# Substitutions in a Minibinder Against Lar

The target was restriction alleviation protein Lar from Lachnospiraceae.

Target sequence: MRKEWIDIIPQIANDFDSIHQIKCPNCGKNEMEYIYIGDKKTKIGYLQIWCNECLKGIYVSRAVAPQNARFVTYDDDLKNIVPKYEFIEG

Starting binder sequence: NNYVTVDMDDDGAEVALNLDGKVVDEEYFGSGDIDIKEIAERAYDYAKFAESVNKDVTIFVVSSDSDALDEMESYLEDLGLDVQIFNI

This is the structural model for those sequences.
């Protein structure tokens, strides 16, 4: 199951709209979401990917937000954007 | 959707070529002989193959090993490739 979650990373990085076509590896629902969080100027930061149905997800501790990605800065309040989800164990 | 993935962990590495949303070739490297340069050169070969069929690819590198990510990124950039790294 962790491999299936990791494989979502390049799919999203390559094509952000693909998130709408990916079923959650844990529950099978089409409820996946992502966000890049980072420095406003450099875009260096991290990436979170989760399922809004079962509240499982992965945390990518280093990622650089590409152009046109769903992106917020470190100054933004994430609690209205990112729910409390449980990390998938490797 | 055309890209190359490099997935490195303690058990080894996998390099895969994705063309039009499908894995068309892949190679595994065992944990006992992980060589960052050899892995990077395989990713380069995949990128050159994609180029030969008029497809540009980004190299996506995924690992929990931050030092391996830094070394792989540096080598791939020196080879002229478009690279994004992801620390998991």
């Amino acid at each position: 199951m962790r491999k299936e979650w990791i494989d979502i990373i390049p799919q999203i990085a390559n094509d952000f709209d693909s998130i709408h076509q990916i079923k959650c590896p844990n529950c099978g629902k089409n409820e996946m979401e992502y966000i890049y969080i980072g420095d406003k100027k450099t875009k260096i930061g991290y990436l979170q990917i989760w399922c809004n149905e079962c509240l499982k997800g992965i945390y990518v501790s280093r990622a650089v937000a590409p152009q046109n990605a769903r992106f917020v800065t470190y100054d933004d309040d994430l609690k209205n954007i990112v729910p409390k989800y449980e990390f998938i164990e490797g | 959707n055309n890209y190359v993935t490099v997935d490195m962990d303690d058990d080894g590495a996998e390099v895969a070529l994705n063309l039009d949303g499908k894995v068309v070739d892949e190679e595994y490297f065992g944990s006992g002989d992980i060589d960052i340069k050899e892995i990077a050169e395989r990713a380069y070969d995949y990128a050159k193959f994609a180029e030969s069929v008029n497809k540009d690819v980004t190299i996506f590198v995924v690992s929990s090993d931050s030092d391996a990510l830094d070394e792989m990124e540096s080598y791939l950039e020196d080879l002229g490739l478009d690279v994004q790294i992801f620390n998991i």

All structures and binding outcomes below were computed, not measured.

## 1. Phe60Leu and Ile88Leu

The predicted consequence of Phe60Leu with Ile88Leu was a loss in complex formation. In the starting binder, Phe60 lay against target Pro10, Ala13 and Asn14, and the terminal Ile88 against target Ile6 and Val60. Neither leucine kept a stable contact, and the binder docked differently, suggesting that hydrophobicity alone was insufficient. The starting design remained the current lead.

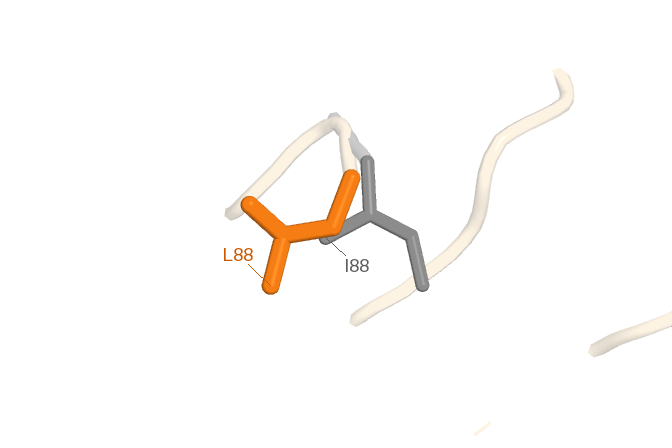
Ile88Leu, with the old binder overlaid on the new pose, the old side chain gray and the new orange; target residues, blue in close-ups, are too distant to appear. Here and below, any dashes link polar atoms that lie close in one sampled model; only those that persist from model to model count as bonds in the text.

## 2. Phe86Tyr and Ile88Tyr

Versus the current lead, Phe86Tyr with Ile88Tyr was predicted to bind far worse. Phe86, on the binder's fifth strand, had nestled among target Ile9, Ala13, Leu47, Val60 and Ala63. Larger, more polar side chains may have suited this nonpolar patch poorly, but the variant could not be placed reliably.

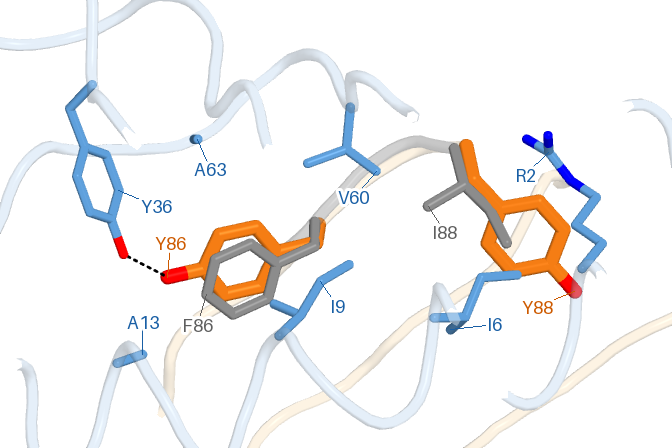
Phe86Tyr and Ile88Tyr with target Arg2, Ile6, Ile9, Ala13, Tyr36, Val60 and Ala63.

## 3. Thr5Ser

For binding to the target, Thr5Ser was computed to be beneficial. This first-strand residue touched target Pro10 before and after, while binder Val62 gained contact with target Ile9. Removing a methyl group perhaps let the sheet settle against the target helix. This variant became the current lead.

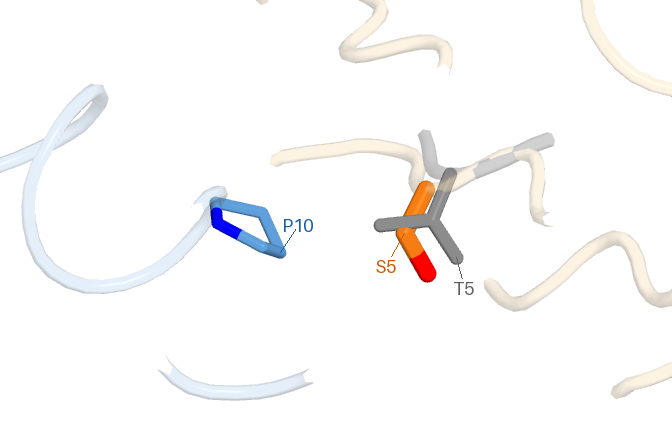
Thr5Ser with target Pro10.

## 4. Glu73Met

Glu73Met brought a large predicted loss in complex formation. The glutamate, in the binder's second helix, had only grazed target Arg62; methionine made no lasting contact, and the binding orientation changed. Negative charge near the arginine may have mattered, although so faint a contact hardly explained the loss.

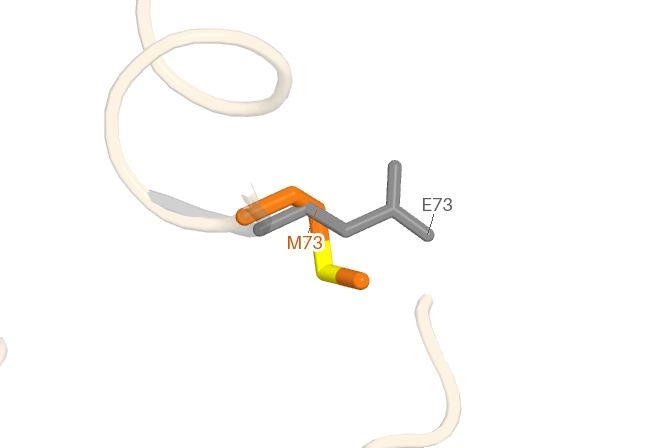
Glu73Met, with the old binder overlaid on the new pose and no target residue nearby.

## 5. Tyr3Phe and Asn87Glu

Against the current lead, Tyr3Phe with Asn87Glu was predicted to bind better. Binder Phe3, in the first strand, preserved the packing against target Pro10 and Asn14. Binder Glu87, in the fifth, kept the backbone hydrogen bonds to target Ser61 and Arg62 and added a salt bridge to that arginine. Either the new charge pair or the less polar ring could have helped, and both substitutions were carried forward.

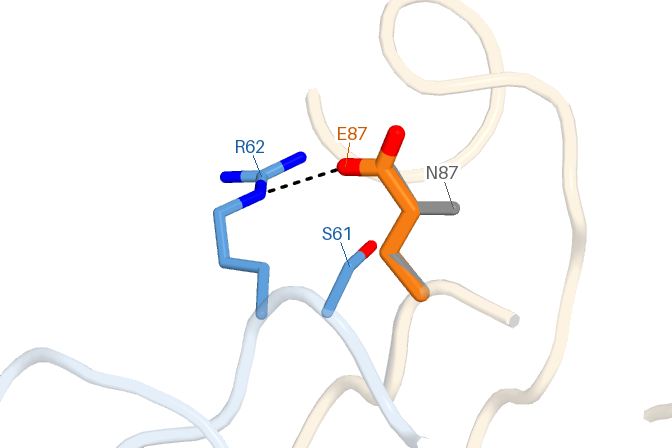
Asn87Glu with target Ser61 and Arg62.

## 6. Asp70Phe and Ile85Glu

For modelled binding, Asp70Phe with Ile85Glu was very harmful. Asp70, in the binder's second helix, had formed a salt bridge with target Arg62, while Ile85 had brushed target Arg62 and Ala63. Neither replacement held a contact, and the binder sat differently. Losing the salt bridge was a plausible cause, though its effect was not isolated.

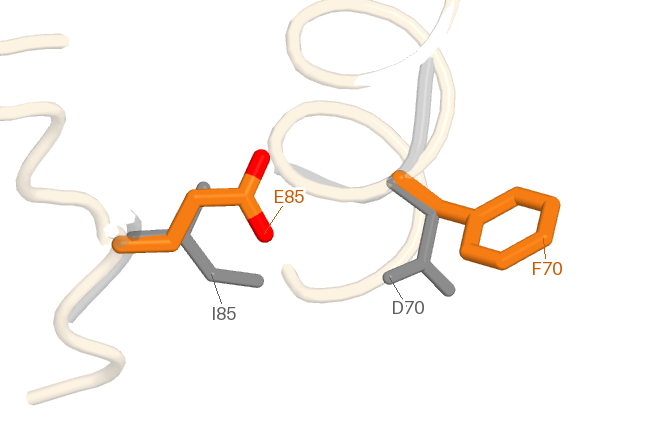
Asp70Phe and Ile85Glu, with the old binder overlaid on the new pose and no target residue nearby.

## 7. Asp20Asn and Glu87Gln

Asp20Asn with Glu87Gln gave a predicted gain in complex formation. Binder loop position 20 made no persistent contact in either form. Gln87 gave up the salt bridge to target Arg62 but retained the backbone pairing, so that charge appeared dispensable.

Elsewhere, binder Asn1 gained a hydrogen bond to the backbone of target Gln11, and the backbone of binder Asn2 bonded to target Asn14. Binder Ser5 and Val62 released target Pro10 and Ile9, respectively. The new bonds may have outweighed these losses, but neither substitution could be credited alone. Both entered the current lead.

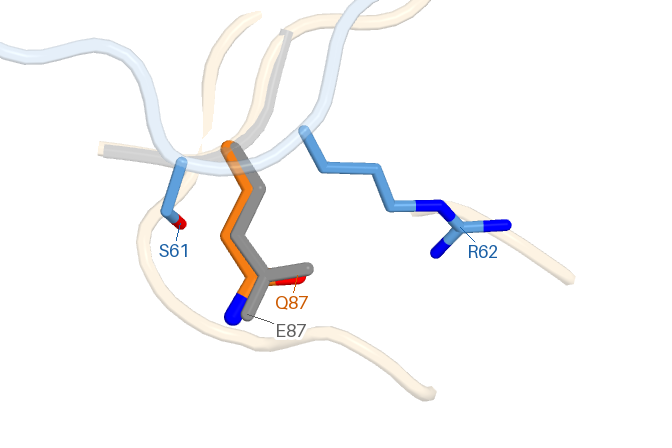
Glu87Gln with target Ser61 and Arg62.

## 8. Asp11Glu

Versus the current lead, Asp11Glu was expected to bind about equally well. It lengthened a binder loop side chain without altering its charge, and neither residue consistently reached the target. Asp11 was retained.

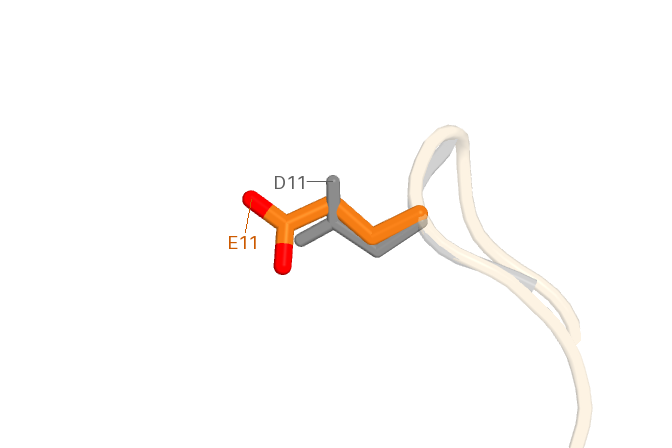
Asp11Glu, with no target residue close enough to draw.

## 9. Ile85Leu

For predicted binding, Ile85Leu was essentially inconsequential. Both isomers merely skimmed target Arg62 and Ala63, so moving the side-chain branch presumably changed little. The substitution was not kept.

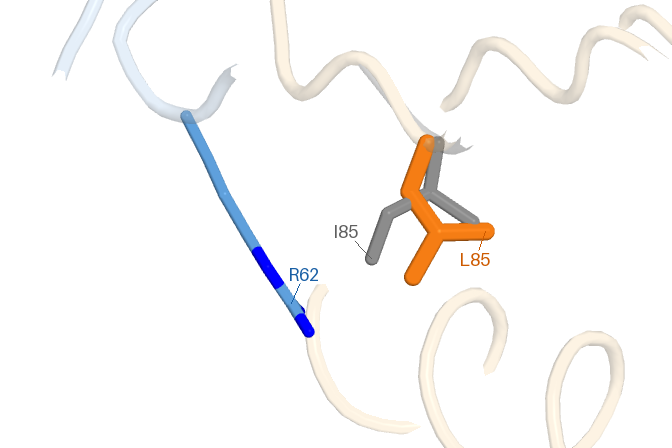
Ile85Leu with target Arg62.

## 10. Asn1Ile

The computed consequence of Asn1Ile was a large loss in complex formation. The binder's first residue had hydrogen-bonded to target Asn14 and the backbone of target Gln11. Isoleucine, lacking a polar side chain, only grazed target Asn14 and Asp15, and the bond from binder Asn2 also disappeared. Renewed packing by binder Ser5 and Val62 apparently could not replace this polar anchor.

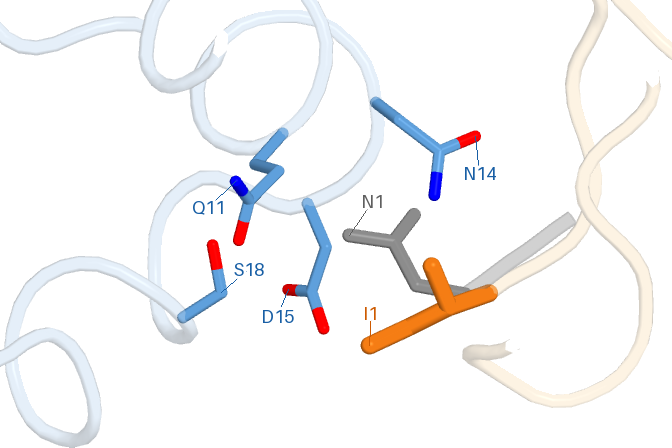
Asn1Ile with target Gln11, Asn14, Asp15 and Ser18.

## 11. Phe60Tyr

Compared with the current lead, Phe60Tyr was predicted to bind far worse. The fourth-strand ring still rested on target Pro10, Ala13 and Asn14, and even gained a hydrogen bond to Asn14. However, binder Gln87 lost its backbone bond to target Arg62. Accommodating the hydroxyl may have strained the strand pairing, at a cost that added packing by binder Ser5 and Ile88 did not repay.

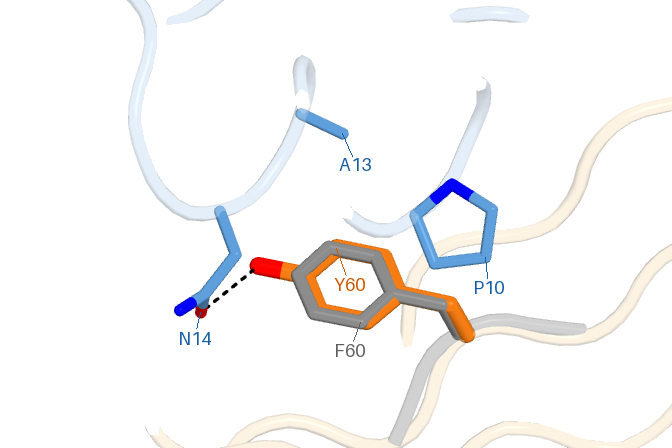
Phe60Tyr with target Pro10, Ala13 and Asn14.

## 12. Phe3Tyr and Phe86Ile

For binding to the target, Phe3Tyr with Phe86Ile was modelled as very harmful. Binder Tyr3 kept the contacts with target Pro10, Gln11 and Asn14. Binder Ile86 reached target Ile9, Pro10 and Val60 but no longer Ala13, Leu47 or Ala63. Binder Asp7 also lost its salt bridge to target Lys3, and binder Val62 its contact with target Ile6. An underfilled hydrophobic patch seemed the likeliest explanation, though neither substitution was tested alone.

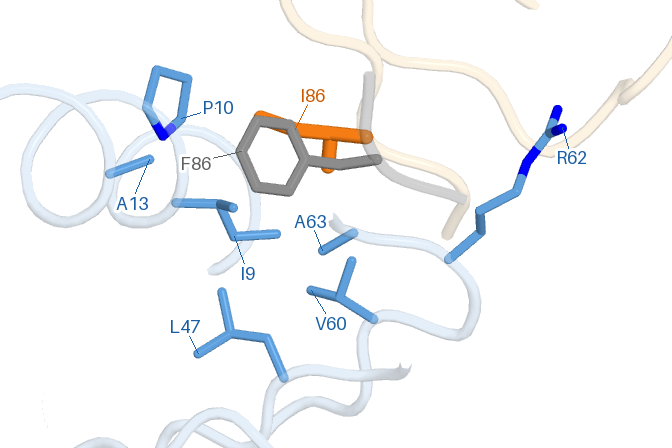
Phe86Ile with target Ile9, Pro10, Ala13, Leu47, Val60, Arg62 and Ala63.

## 13. Asn1Arg and Phe86Tyr

Asn1Arg with Phe86Tyr produced a predicted loss in complex formation. Binder Arg1 forfeited the asparagine's hydrogen bonds and scarcely met target Asn14 and Asp15. Binder Tyr86 preserved the ring's packing and added a hydrogen bond to target Tyr36. The missing terminal anchor echoed Asn1Ile, but the tyrosine's own effect remained uncertain.

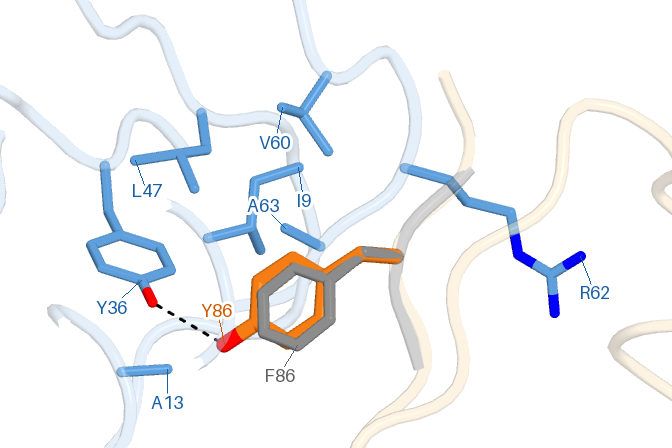
Phe86Tyr with target Ile9, Ala13, Tyr36, Leu47, Val60, Arg62 and Ala63.

## 14. Glu14Phe and Asp70Asn

Versus the current lead, Glu14Phe with Asp70Asn was computed to bind worse. Position 14, in the binder's second strand, lost its salt bridge to target Lys3, and position 70 exchanged its salt bridge to target Arg62 for a hydrogen bond. Binder Asn1 and Asn2 also lost bonds to target Gln11 and Asn14, respectively, although Ser5 and Val62 regained their packing. Weaker charge complementarity probably contributed.

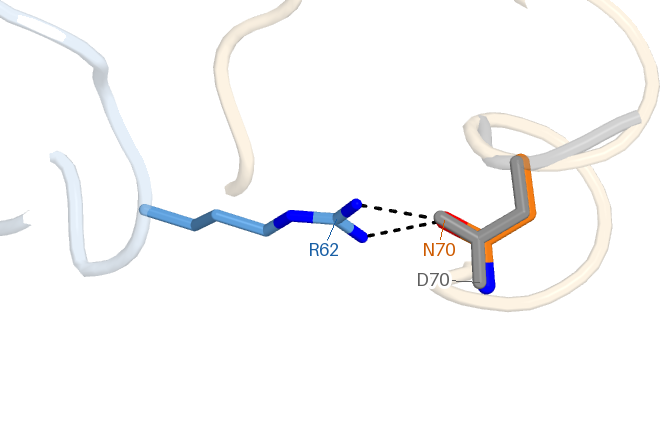
Asp70Asn with target Arg62.

## 15. Phe60Ile and Gln87Lys

For predicted binding, Phe60Ile with Gln87Lys was harmful. The binder adopted another arrangement, without the ring's packing on the target helix or position 87's pairing with target Ser61 and Arg62. Either the smaller isoleucine or repulsion between lysine and that arginine could have been responsible.

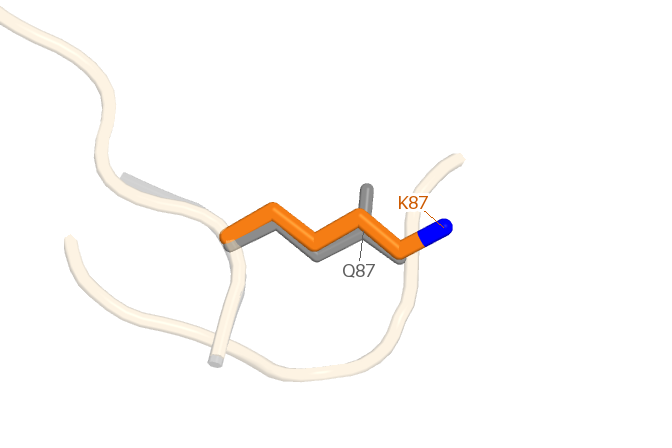
Gln87Lys, with the old binder overlaid on the new pose and no target residue nearby.

## 16. Ile85Asp and Gln87Trp

Ile85Asp with Gln87Trp led to a large predicted loss in complex formation. Neither new residue engaged the target, and as the binder shifted, its Asp7, Ser66 and Phe86 lost contacts with target Lys3, Arg62 and Leu47, respectively. Aspartate's low strand propensity or tryptophan's bulk may have disrupted the pairing strand.

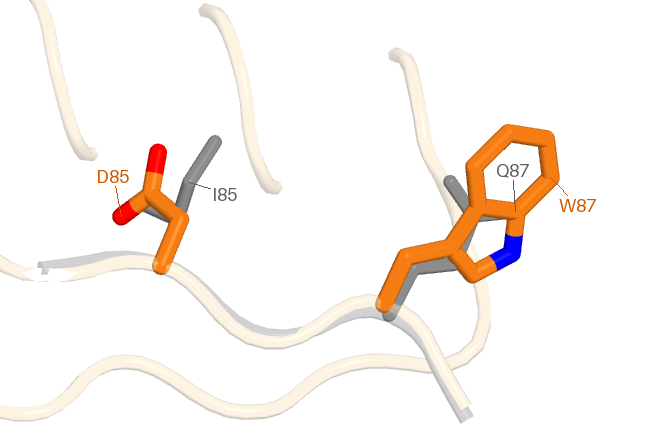
Ile85Asp and Gln87Trp, with the old binder overlaid on the new pose and no target residue nearby.

## The final design and the target's preferences

Variant 7 was the best design, with predicted binding far better than at the start and a confidently modelled interface. It carried Tyr3Phe, Thr5Ser, Asp20Asn and Asn87Gln.

Final binder sequence: NNFVSVDMDDDGAEVALNLNGKVVDEEYFGSGDIDIKEIAERAYDYAKFAESVNKDVTIFVVSSDSDALDEMESYLEDLGLDVQIFQI

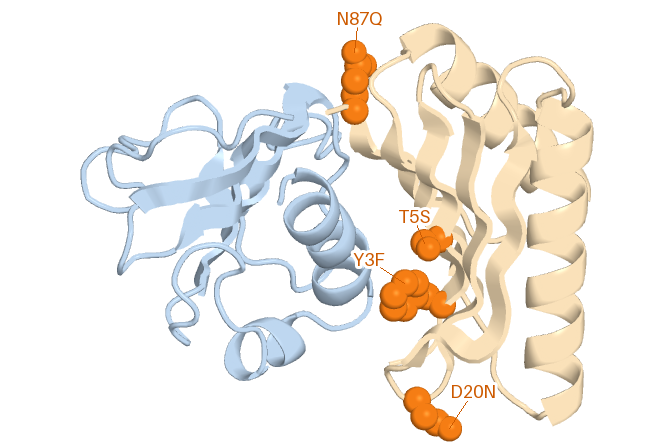
The final complex, with the target pale blue, the binder pale orange and side chains that differ from the start as orange spheres.

The predictions favored phenylalanines at binder positions 3 and 60, against the target helix around Pro10 and Asn14, and at 86, in the patch around target Leu47 and Val60. Nonpolar Val62 and Ile88 covered target Ile6, and serine was preferred to threonine at binder position 5.

Around this core, the favored binder used Asn1 to hydrogen-bond with target Gln11 and Asn14, and neutral Gln87 to pair through its backbone with target Ser61 and Arg62. Its acidic Asp7 and Glu14 faced target Lys3, while its Asp70 and Ser66 held target Arg62.

The clearest changes to avoid in these predictions were isoleucine at binder position 1, tyrosine at 60 and methionine at 73. Paired substitutions argued less directly against aliphatic residues at 60 or 86, acids at 85, lysine or tryptophan at 87, and removal of the charges at 14 and 70.